Fitting a nanobody to a bacterial rubredoxin

The surface this nanobody covered on its target, a bacterial rubredoxin, ran from cysteine-bearing loops across a stretch of strand to a short helix. It mixed exposed hydrophobic side chains with acidic ones and open backbone groups. Nothing was tested at the bench: the structures and all effects on binding were a model's predictions.

Target sequence: MDRYQCRCQYVYDPVKGDATQGIAPMTPFADLPDSWVCPLCGLSKNFFVKEVGKPTSEQGHPTIKVTVKCFTTLRKAETCDMGEGTEHQLFEGATIHDLVEKLDIPMEAVMIVFVNNTEVDFQTVLKNGDRVALSPKTGGM

Starting nanobody: QVQLVESGGGLVQPGRSLRLSCAASGYSFYYPLRAWYRQAPGKQRELVASIIFHHRIFYADSVKGRFTISRDNGKNTVYLQMNSLKPEDTAVYYCNVGYEQYWGQGTQVTVSS

Folding the sequences together gives this model.
């Protein structure tokens, strides 16, 4: 059975399965339900590729750092303020959706997202050094 | 370096409740997965509960309906609410972050008359 690697460098080993999502040992990658996600970074099966070469890496998983500001009702002490912003580290390939999940902010509470002063959607992939601003829904919208 | 500290274990009578907490100290990278495992004497470590983000939750069959996992990402803390405890729940409970990367030292839970 083949091993499959996530964009974040997690490797699915079919011999081990994935107990954290109820996947038994000896489960081929193709048999994983479409709802299964990378247990390290949360990406779907579509972001996995068949692993070739050595199965072990001594390096950690690639990460990025972003700075986040939250406006009005989205503000949280220590994790997302309005002042200079708060730095957050994420796996490379992380989206705005992943960042909002990290911040414990309900998706429906966020109306507008800016990355480097450009309005973007939740599926936008973040890059190292990005500046993110989150604005809530206002009355009437 | 991430350090994980479990708390909330103890000796309780059957039918009672305990709430375990696991707080990360030092700089901690955000990992979508948090999990609780347990190991009883002479047994292999087994998954008890896992949570990916806020709503992708899995429970071992032996604890479904009795245990609830939750998380507070602002505090880098994961919780395990254990209700209706049974003698077979007696074990050392371990917090896990980053799939299999980081483990706490464990907290003892003993359920006995």
């Amino acid at each position: 059975m083949d091993r499959y690697q996530c964009r974040c460098q997690y490797v699915y080993d079919p011999v081990k399965g994935d107990a954290t999502q109820g996947i038994a040992p000896m489960t081929p990658f193709a048999d994983l339900p479409d709802s299964w996600v990378c247990p390290l970074c949360g990406l779907s099966k579509n972001f996995f590729v068949k692993e070739v070469g050595k199965p072990t890496s001594e390096q950690g998983h690639p990460t990025i750092k972003v700075t986040v500001k939250c406006f009005t009702t989205l503000r949280k002490a220590e994790t997302c303020d309005m002042g200079e912003g708060t730095e957050h580290q994420l796996f490379e390939g992380a989206t705005i959706h992943d960042l909002v999940e990290k911040l414990d902010i309900p998706m429906e509470a966020v109306m507008i997202v800016f990355v480097n002063n450009t309005e973007v959607d939740f599926q936008t992939v973040l890059k190292n050094g990005d500046r993110v601003a989150l604005s809530p829904k206002t009355g009437g919208m | 370096q991430v350090q994980l500290v479990e708390s909330g274990g103890g000796l309780v009578q059957p039918g009672r409740s305990l709430r375990l907490s696991c707080a990360a100290s030092g700089y901690s990278f955000y990992y979508p997965l948090r999990a609780w495992y347990r190991q009883a004497p002479g047994k292999q470590r087994e998954l008890v509960a896992s949570i990916i983000f806020h709503h992708r939750i899995f429970y071992a069959d032996s604890v479904k309906g009795r245990f609830t996992i939750s998380r507070d990402n602002g505090k880098n803390t994961v919780y395990l609410q254990m209700n209706s405890l049974k003698p077979e729940d007696t074990a050392v409970y371990y917090c896990n972050v980053g799939y299999e990367q980081y483990w706490g030292q464990g907290t003892q839970v003993t359920v006995s008359s």

Residues were numbered sequentially along each chain, not by an antibody scheme. Each candidate was made from, and compared with, the parent sequence, meaning the best design up to that point.

The first candidate combined Y30F in CDR1 with F53G and H54K in CDR2. Tyr30 had rested against the target's Lys102, Phe53 against its Gly42 and Glu101, and His54 had hydrogen-bonded to its Asp104. Predicted affinity decreased. Lys54 formed a salt bridge with Asp104, but Phe30 and Gly53 only grazed the target. The new charge pair probably could not make up for the lost packing.

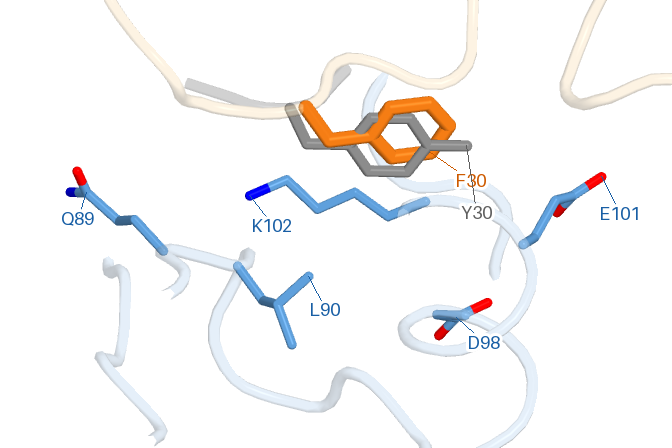
Y30F near target Gln89, Leu90 and Lys102, with the old side chain in gray, the new one in orange and target residues in blue. Only one of the repeated predictions is pictured each time, with dashes for its possible hydrogen bonds; the description keeps to bonds found in a majority of the models.

Next came Y30Q, F58D and E100M. Tyr30 had touched the target's Lys102, Phe58 in CDR2 had covered its Thr20, Gln21 and Gly22, and Glu100 in CDR3 had paired with its Lys16. The candidate came out far behind in the prediction and had no reliable docking position. Losing two aromatic rings and a salt bridge offered several possible causes.

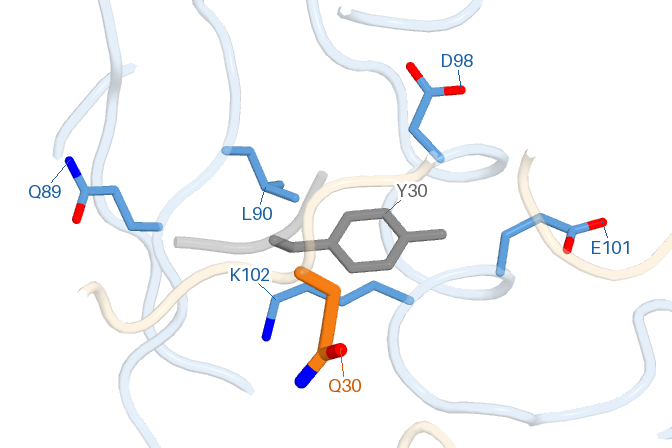
Y30Q laid onto the parent's pose, near target Gln89, Leu90 and Lys102.

F29N, L33V and S50L were tried together. In CDR1, Phe29 had sat on a target patch of Thr63, Gln89, Leu90 and Phe91, and Leu33 on target Thr20 and Pro39. Ser50 in CDR2 had hydrogen-bonded to the Thr20 backbone. Predicted binding was greatly reduced, and the complex was uncertain. Less hydrophobic cover and the missing serine hydroxyl may both have contributed.

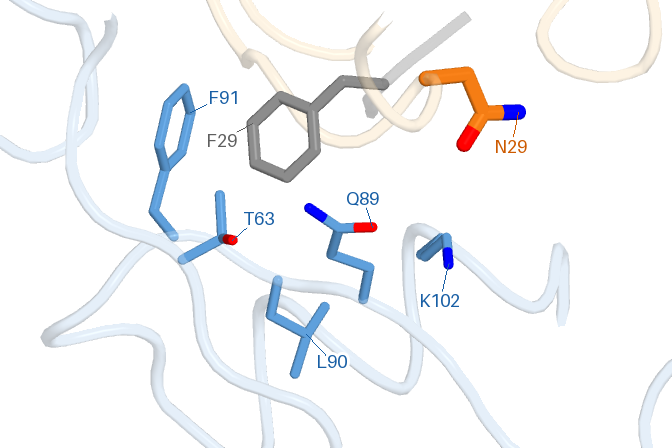
F29N beside target Thr63, Gln89, Leu90 and Phe91.

G98L added a side chain in CDR3, where Gly98 had just brushed the target's Leu40. It ranked much lower, with no dependable placement. Leucine may have lacked room, or the loop may have needed a backbone shape that glycine adopts easily.

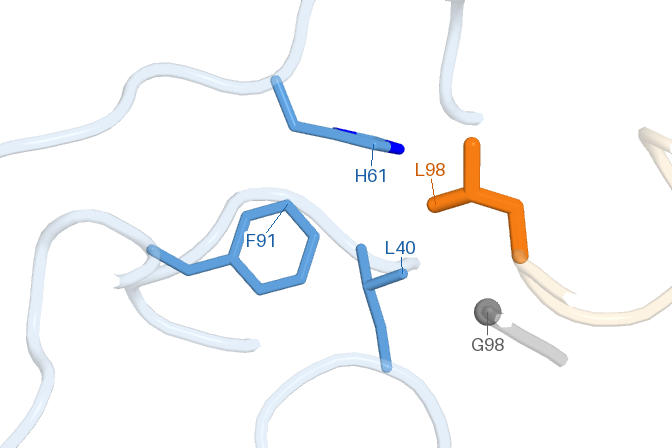
G98L with target Leu40, His61 and Phe91.

Y27F, F29L and L33M all fell in CDR1. Tyr27 had leaned on target Gln89, Phe29 on the patch around Leu90 and Phe91, and Leu33 on Thr20 and Pro39. Predicted affinity increased, and this became the parent sequence.

Phe27 made no lasting contact, Leu29 covered the same patch as before, and Met33 lay against Thr20. Their neighbors gained: the binder's Ser28 hydrogen-bonded to target Gln89, Tyr30 made a backbone-to-backbone bond with that same glutamine, and Pro32 reached target Phe91. The loop seemed to have settled more closely on the strand, though no one replacement could be credited.

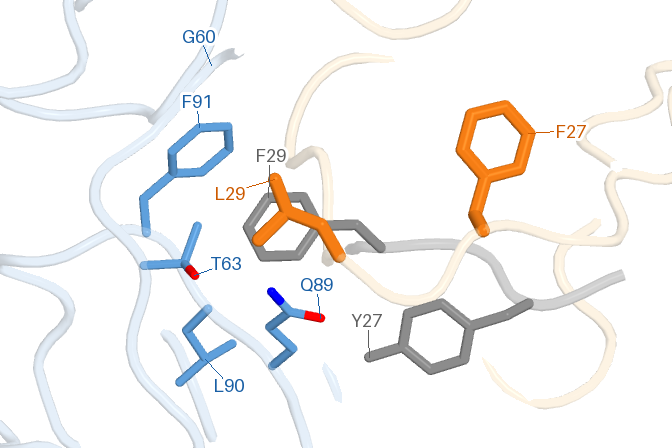
F29L and Y27F near target Thr63, Gln89, Leu90 and Phe91.

S28A removed the CDR1 hydroxyl that had bonded to the target's Gln89. It was computed to be strongly unfavorable, leaving the binding mode unresolved. Because alanine differs from serine by just an oxygen, the result suggested that this hydrogen bond helped position the loop.

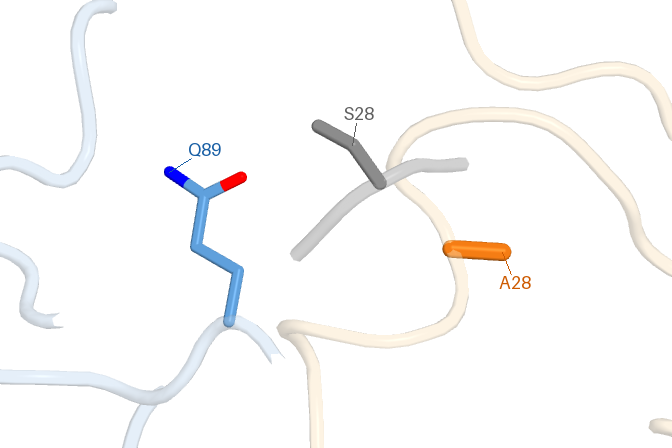
S28A superimposed on the parent's pose beside target Gln89.

H54Y enlarged a CDR2 residue that had packed against target Glu101 and hydrogen-bonded to both Glu101 and Asp104. The candidate ranked lower. Tyr54 still bonded to Asp104, but the Glu101 contacts disappeared, as did bonds from the binder's framework Asn73 to target Lys102 and Asp104. The longer side chain probably disturbed a polar network that histidine fitted.

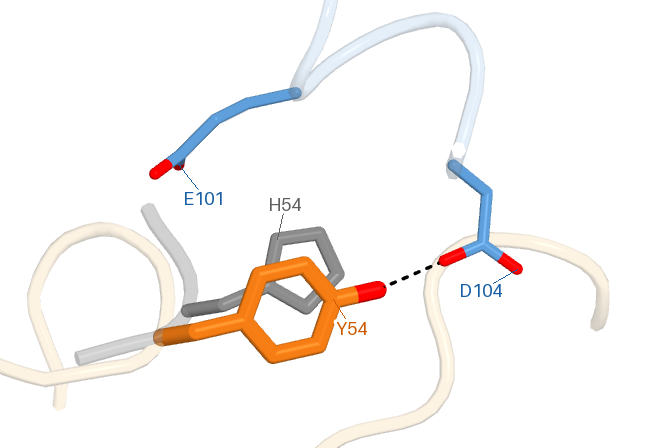
H54Y with target Glu101 and Asp104.

L29P put proline where leucine had met the target's Thr63, Gln89, Leu90 and Phe91. Predicted affinity fell steeply, and no convincing complex emerged. Proline has less reach and restricts the backbone, which may have upset the hydrogen bonds made by the binder residues on either side.

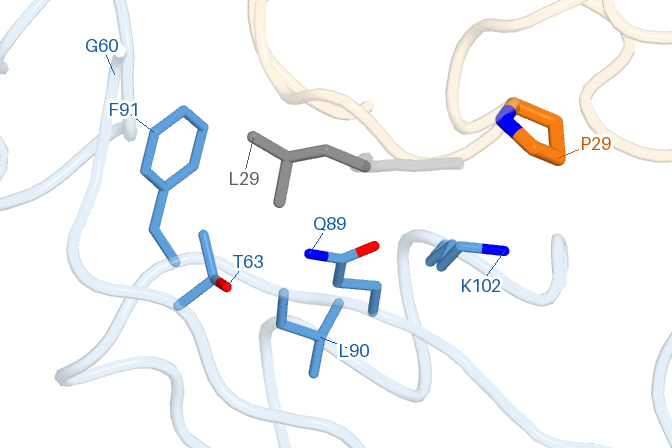
L29P placed on the parent's pose, near target Thr63, Gln89, Leu90 and Phe91.

I52L moved a side-chain branch in CDR2, where Ile52 had touched the target's Gln21 and Val37. It came out ahead in the prediction and was carried forward as the parent sequence. Leu52 packed against Val37 alone, while the binder's Met33 gained contact with target Pro39. Leucine's shape may have let the two binder side chains fit the hydrophobic surface better together.

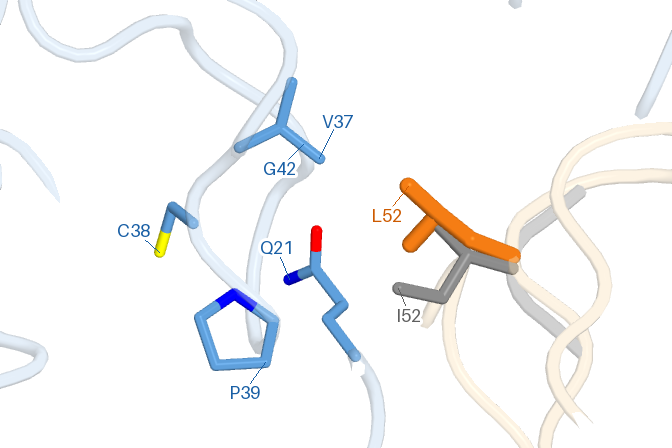
I52L among target Gln21, Val37, Cys38 and Pro39.

Another CDR1 candidate carried L29F, Y30F and P32R. Leu29 had occupied the target patch around Phe91, Tyr30 had bonded to the Gln89 backbone and touched Leu90 and Lys102, and Pro32 had rested on Cys41 and Phe91. It ranked far lower and could not be docked with confidence. Phenylalanine at 29 had been tolerated in the starting design, so a long, charged arginine on a nonpolar surface was a plausible cause, though unproven.

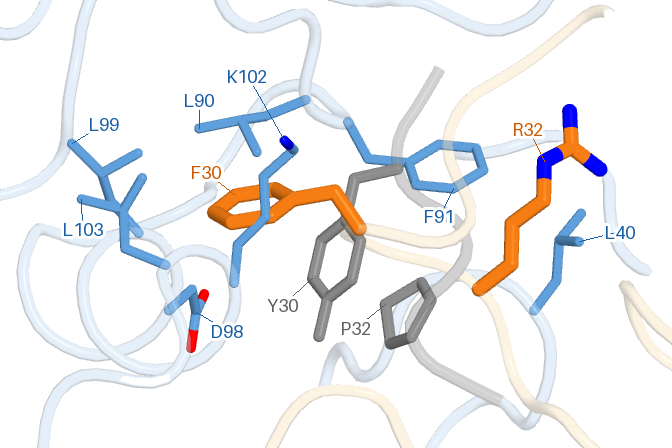
P32R and Y30F overlaid on the parent's pose, near target Leu40, Leu90, Phe91 and Lys102.

L29D introduced an acid where leucine had covered target Thr63, Gln89, Leu90 and Phe91. Predicted binding dropped sharply, with no trustworthy pose. Aspartate resembles leucine in outline, so the likely problem was the cost of pulling its charge out of water onto a largely hydrophobic patch.

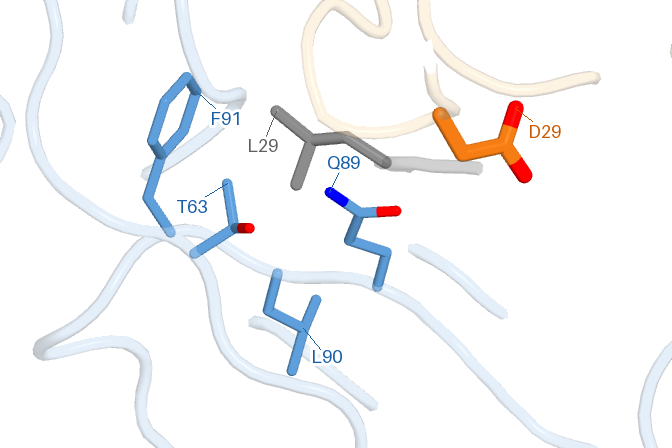
L29D facing target Thr63, Gln89, Leu90 and Phe91.

L52Y swapped the CDR2 leucine on the target's Val37 for tyrosine. The replacement was computed to be highly unfavorable. Yet Tyr52 hydrogen-bonded to target Thr20 and Gln21 and packed against Gln21, Val37 and Pro39. The losses lay in CDR1, where Tyr30 left target Leu90, Pro32 left Phe91 and Met33 left Thr20. The bulky ring apparently won its own contacts by displacing those of another loop.

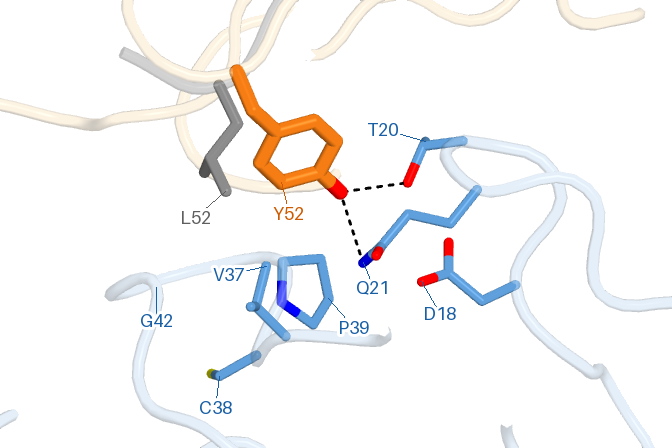
L52Y with target Thr20, Gln21, Val37 and Pro39.

S50R replaced the CDR2 serine that had nestled against the target's Thr20 and bonded to its backbone. The candidate finished well behind in the prediction, its orientation undetermined. Arginine can donate hydrogen bonds too, but was probably too long for so close an approach.

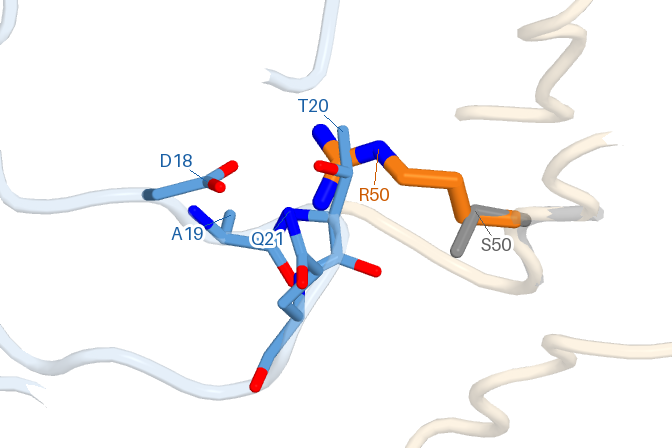
S50R set onto the parent's pose by target Asp18, Ala19, Thr20 and Gln21.

F53E changed the CDR2 ring that had lain against Asp98 and Glu101 on the target's helix. Predicted affinity decreased greatly. Glu53 sat close to both acids, and the binder's His54 lost its hydrogen bonds to Glu101. A salt bridge reappeared between the binder's Glu100 and target Lys16, but repulsion at the helix seemed to outweigh it.

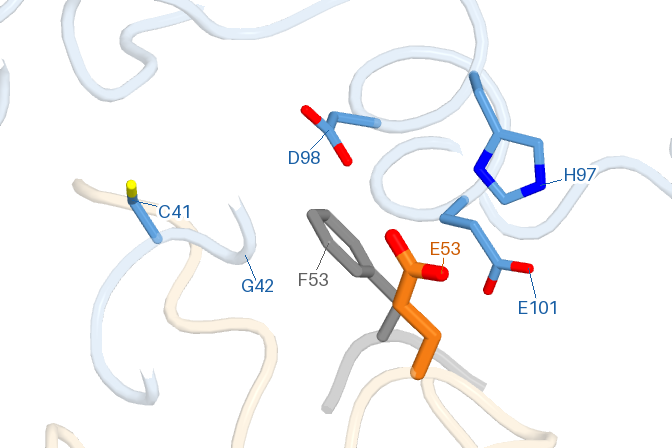
F53E near target His97, Asp98 and Glu101.

Y31Q, F53P and Y99F touched all three CDRs. Tyr31 had packed against target Leu40 and Phe91, Phe53 against Asp98 and Glu101, and Tyr99 against Tyr10, Asp18, Thr20 and Pro39. The combination ranked much lower and yielded no settled complex. Removing the rings at 31 and 53 may have cost more than removing the hydroxyl at 99, but the effects could not be separated.

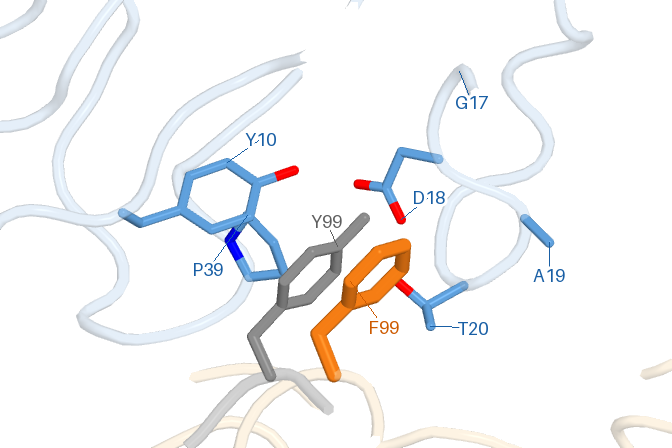
Y99F with target Tyr10, Asp18, Thr20 and Pro39.

H54F put a nonpolar ring in place of the histidine bonded to the target's Glu101 and Asp104. Predicted binding was reduced. Phe54 still touched Glu101 but made no hydrogen bonds, and the binder's Asn73 again lost bonds to target Lys102 and Asp104. As with tyrosine, a larger ring seemed a poor substitute for histidine's compact, polar one.

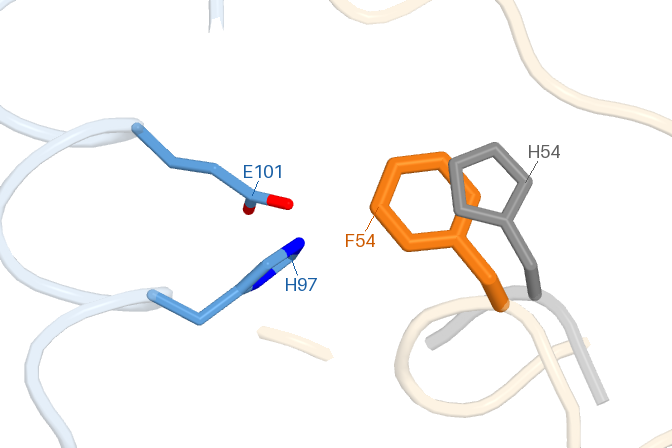
H54F near target His97 and Glu101, with the old binder laid onto the new pose.

L29F, M33L and Y99G restored two starting residues and removed a CDR3 side chain. Leu29 had covered the target's Phe91 patch, Met33 its Thr20 and Pro39, and Tyr99 the surface from Tyr10 to Pro39. The candidate came out far behind in the prediction, without a credible pose. Since the starting design had docked with Phe29 and Leu33, losing the tyrosine was the likeliest cause, although it was never tested alone.

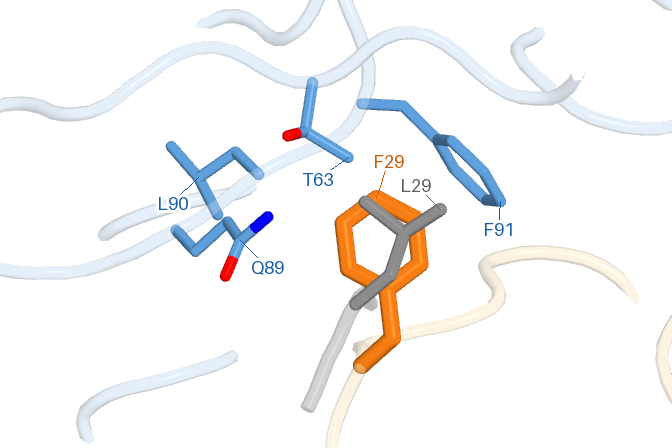
L29F against target Thr63, Gln89, Leu90 and Phe91.

P32G removed the CDR1 proline that had rested on the target's Cys41 and Phe91. It was computed to be very unfavorable, and the nanobody's position became uncertain. Glycine probably both left a gap and loosened a loop that proline had held in shape.

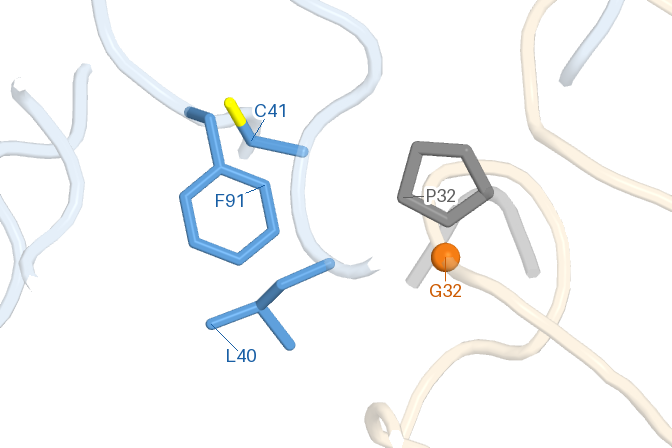
P32G overlaid on the parent's pose, with target Leu40, Cys41 and Phe91.

The best design overall carried Y27F, F29L, L33M and I52L. It ranked far higher than the start in predicted binding, and its modelled interface was of moderate confidence.

Final nanobody: QVQLVESGGGLVQPGRSLRLSCAASGFSLYYPMRAWYRQAPGKQRELVASILFHHRIFYADSVKGRFTISRDNGKNTVYLQMNSLKPEDTAVYYCNVGYEQYWGQGTQVTVSS

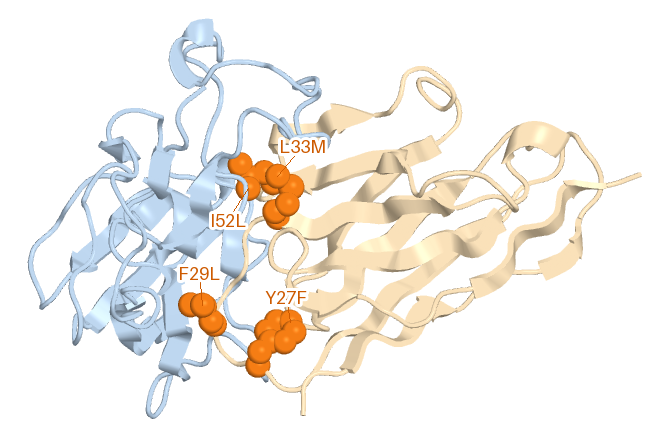
The whole final complex, with the target in pale blue, the binder in pale orange and side chains that differ from the start as orange spheres.

For this target, the predictions favored a closely fitted CDR1. That meant leucine at binder position 29 on the patch around target Leu90 and Phe91, a serine at 28 to bond with Gln89, and a rigid proline at 32 over Cys41 and Phe91. Tyr30, Tyr31, Met33, Phe58 and Tyr99 supplied further packing from the binder, though they were only ever changed in combinations.

Against the target's loops, the predictions favored small serine at binder position 50 for the Thr20 backbone and leucine at 52 for Val37, along with glycine at 98 near Leu40. At the acidic helix they favored an uncharged ring at binder position 53 and histidine at 54, supported by the hydrogen bonds of framework Asn73. They argued against acids at 29 or 53, proline at 29, glycine at 32, larger rings at 54, and extra bulk at 50, 52 or 98, even where a bigger side chain made new contacts of its own.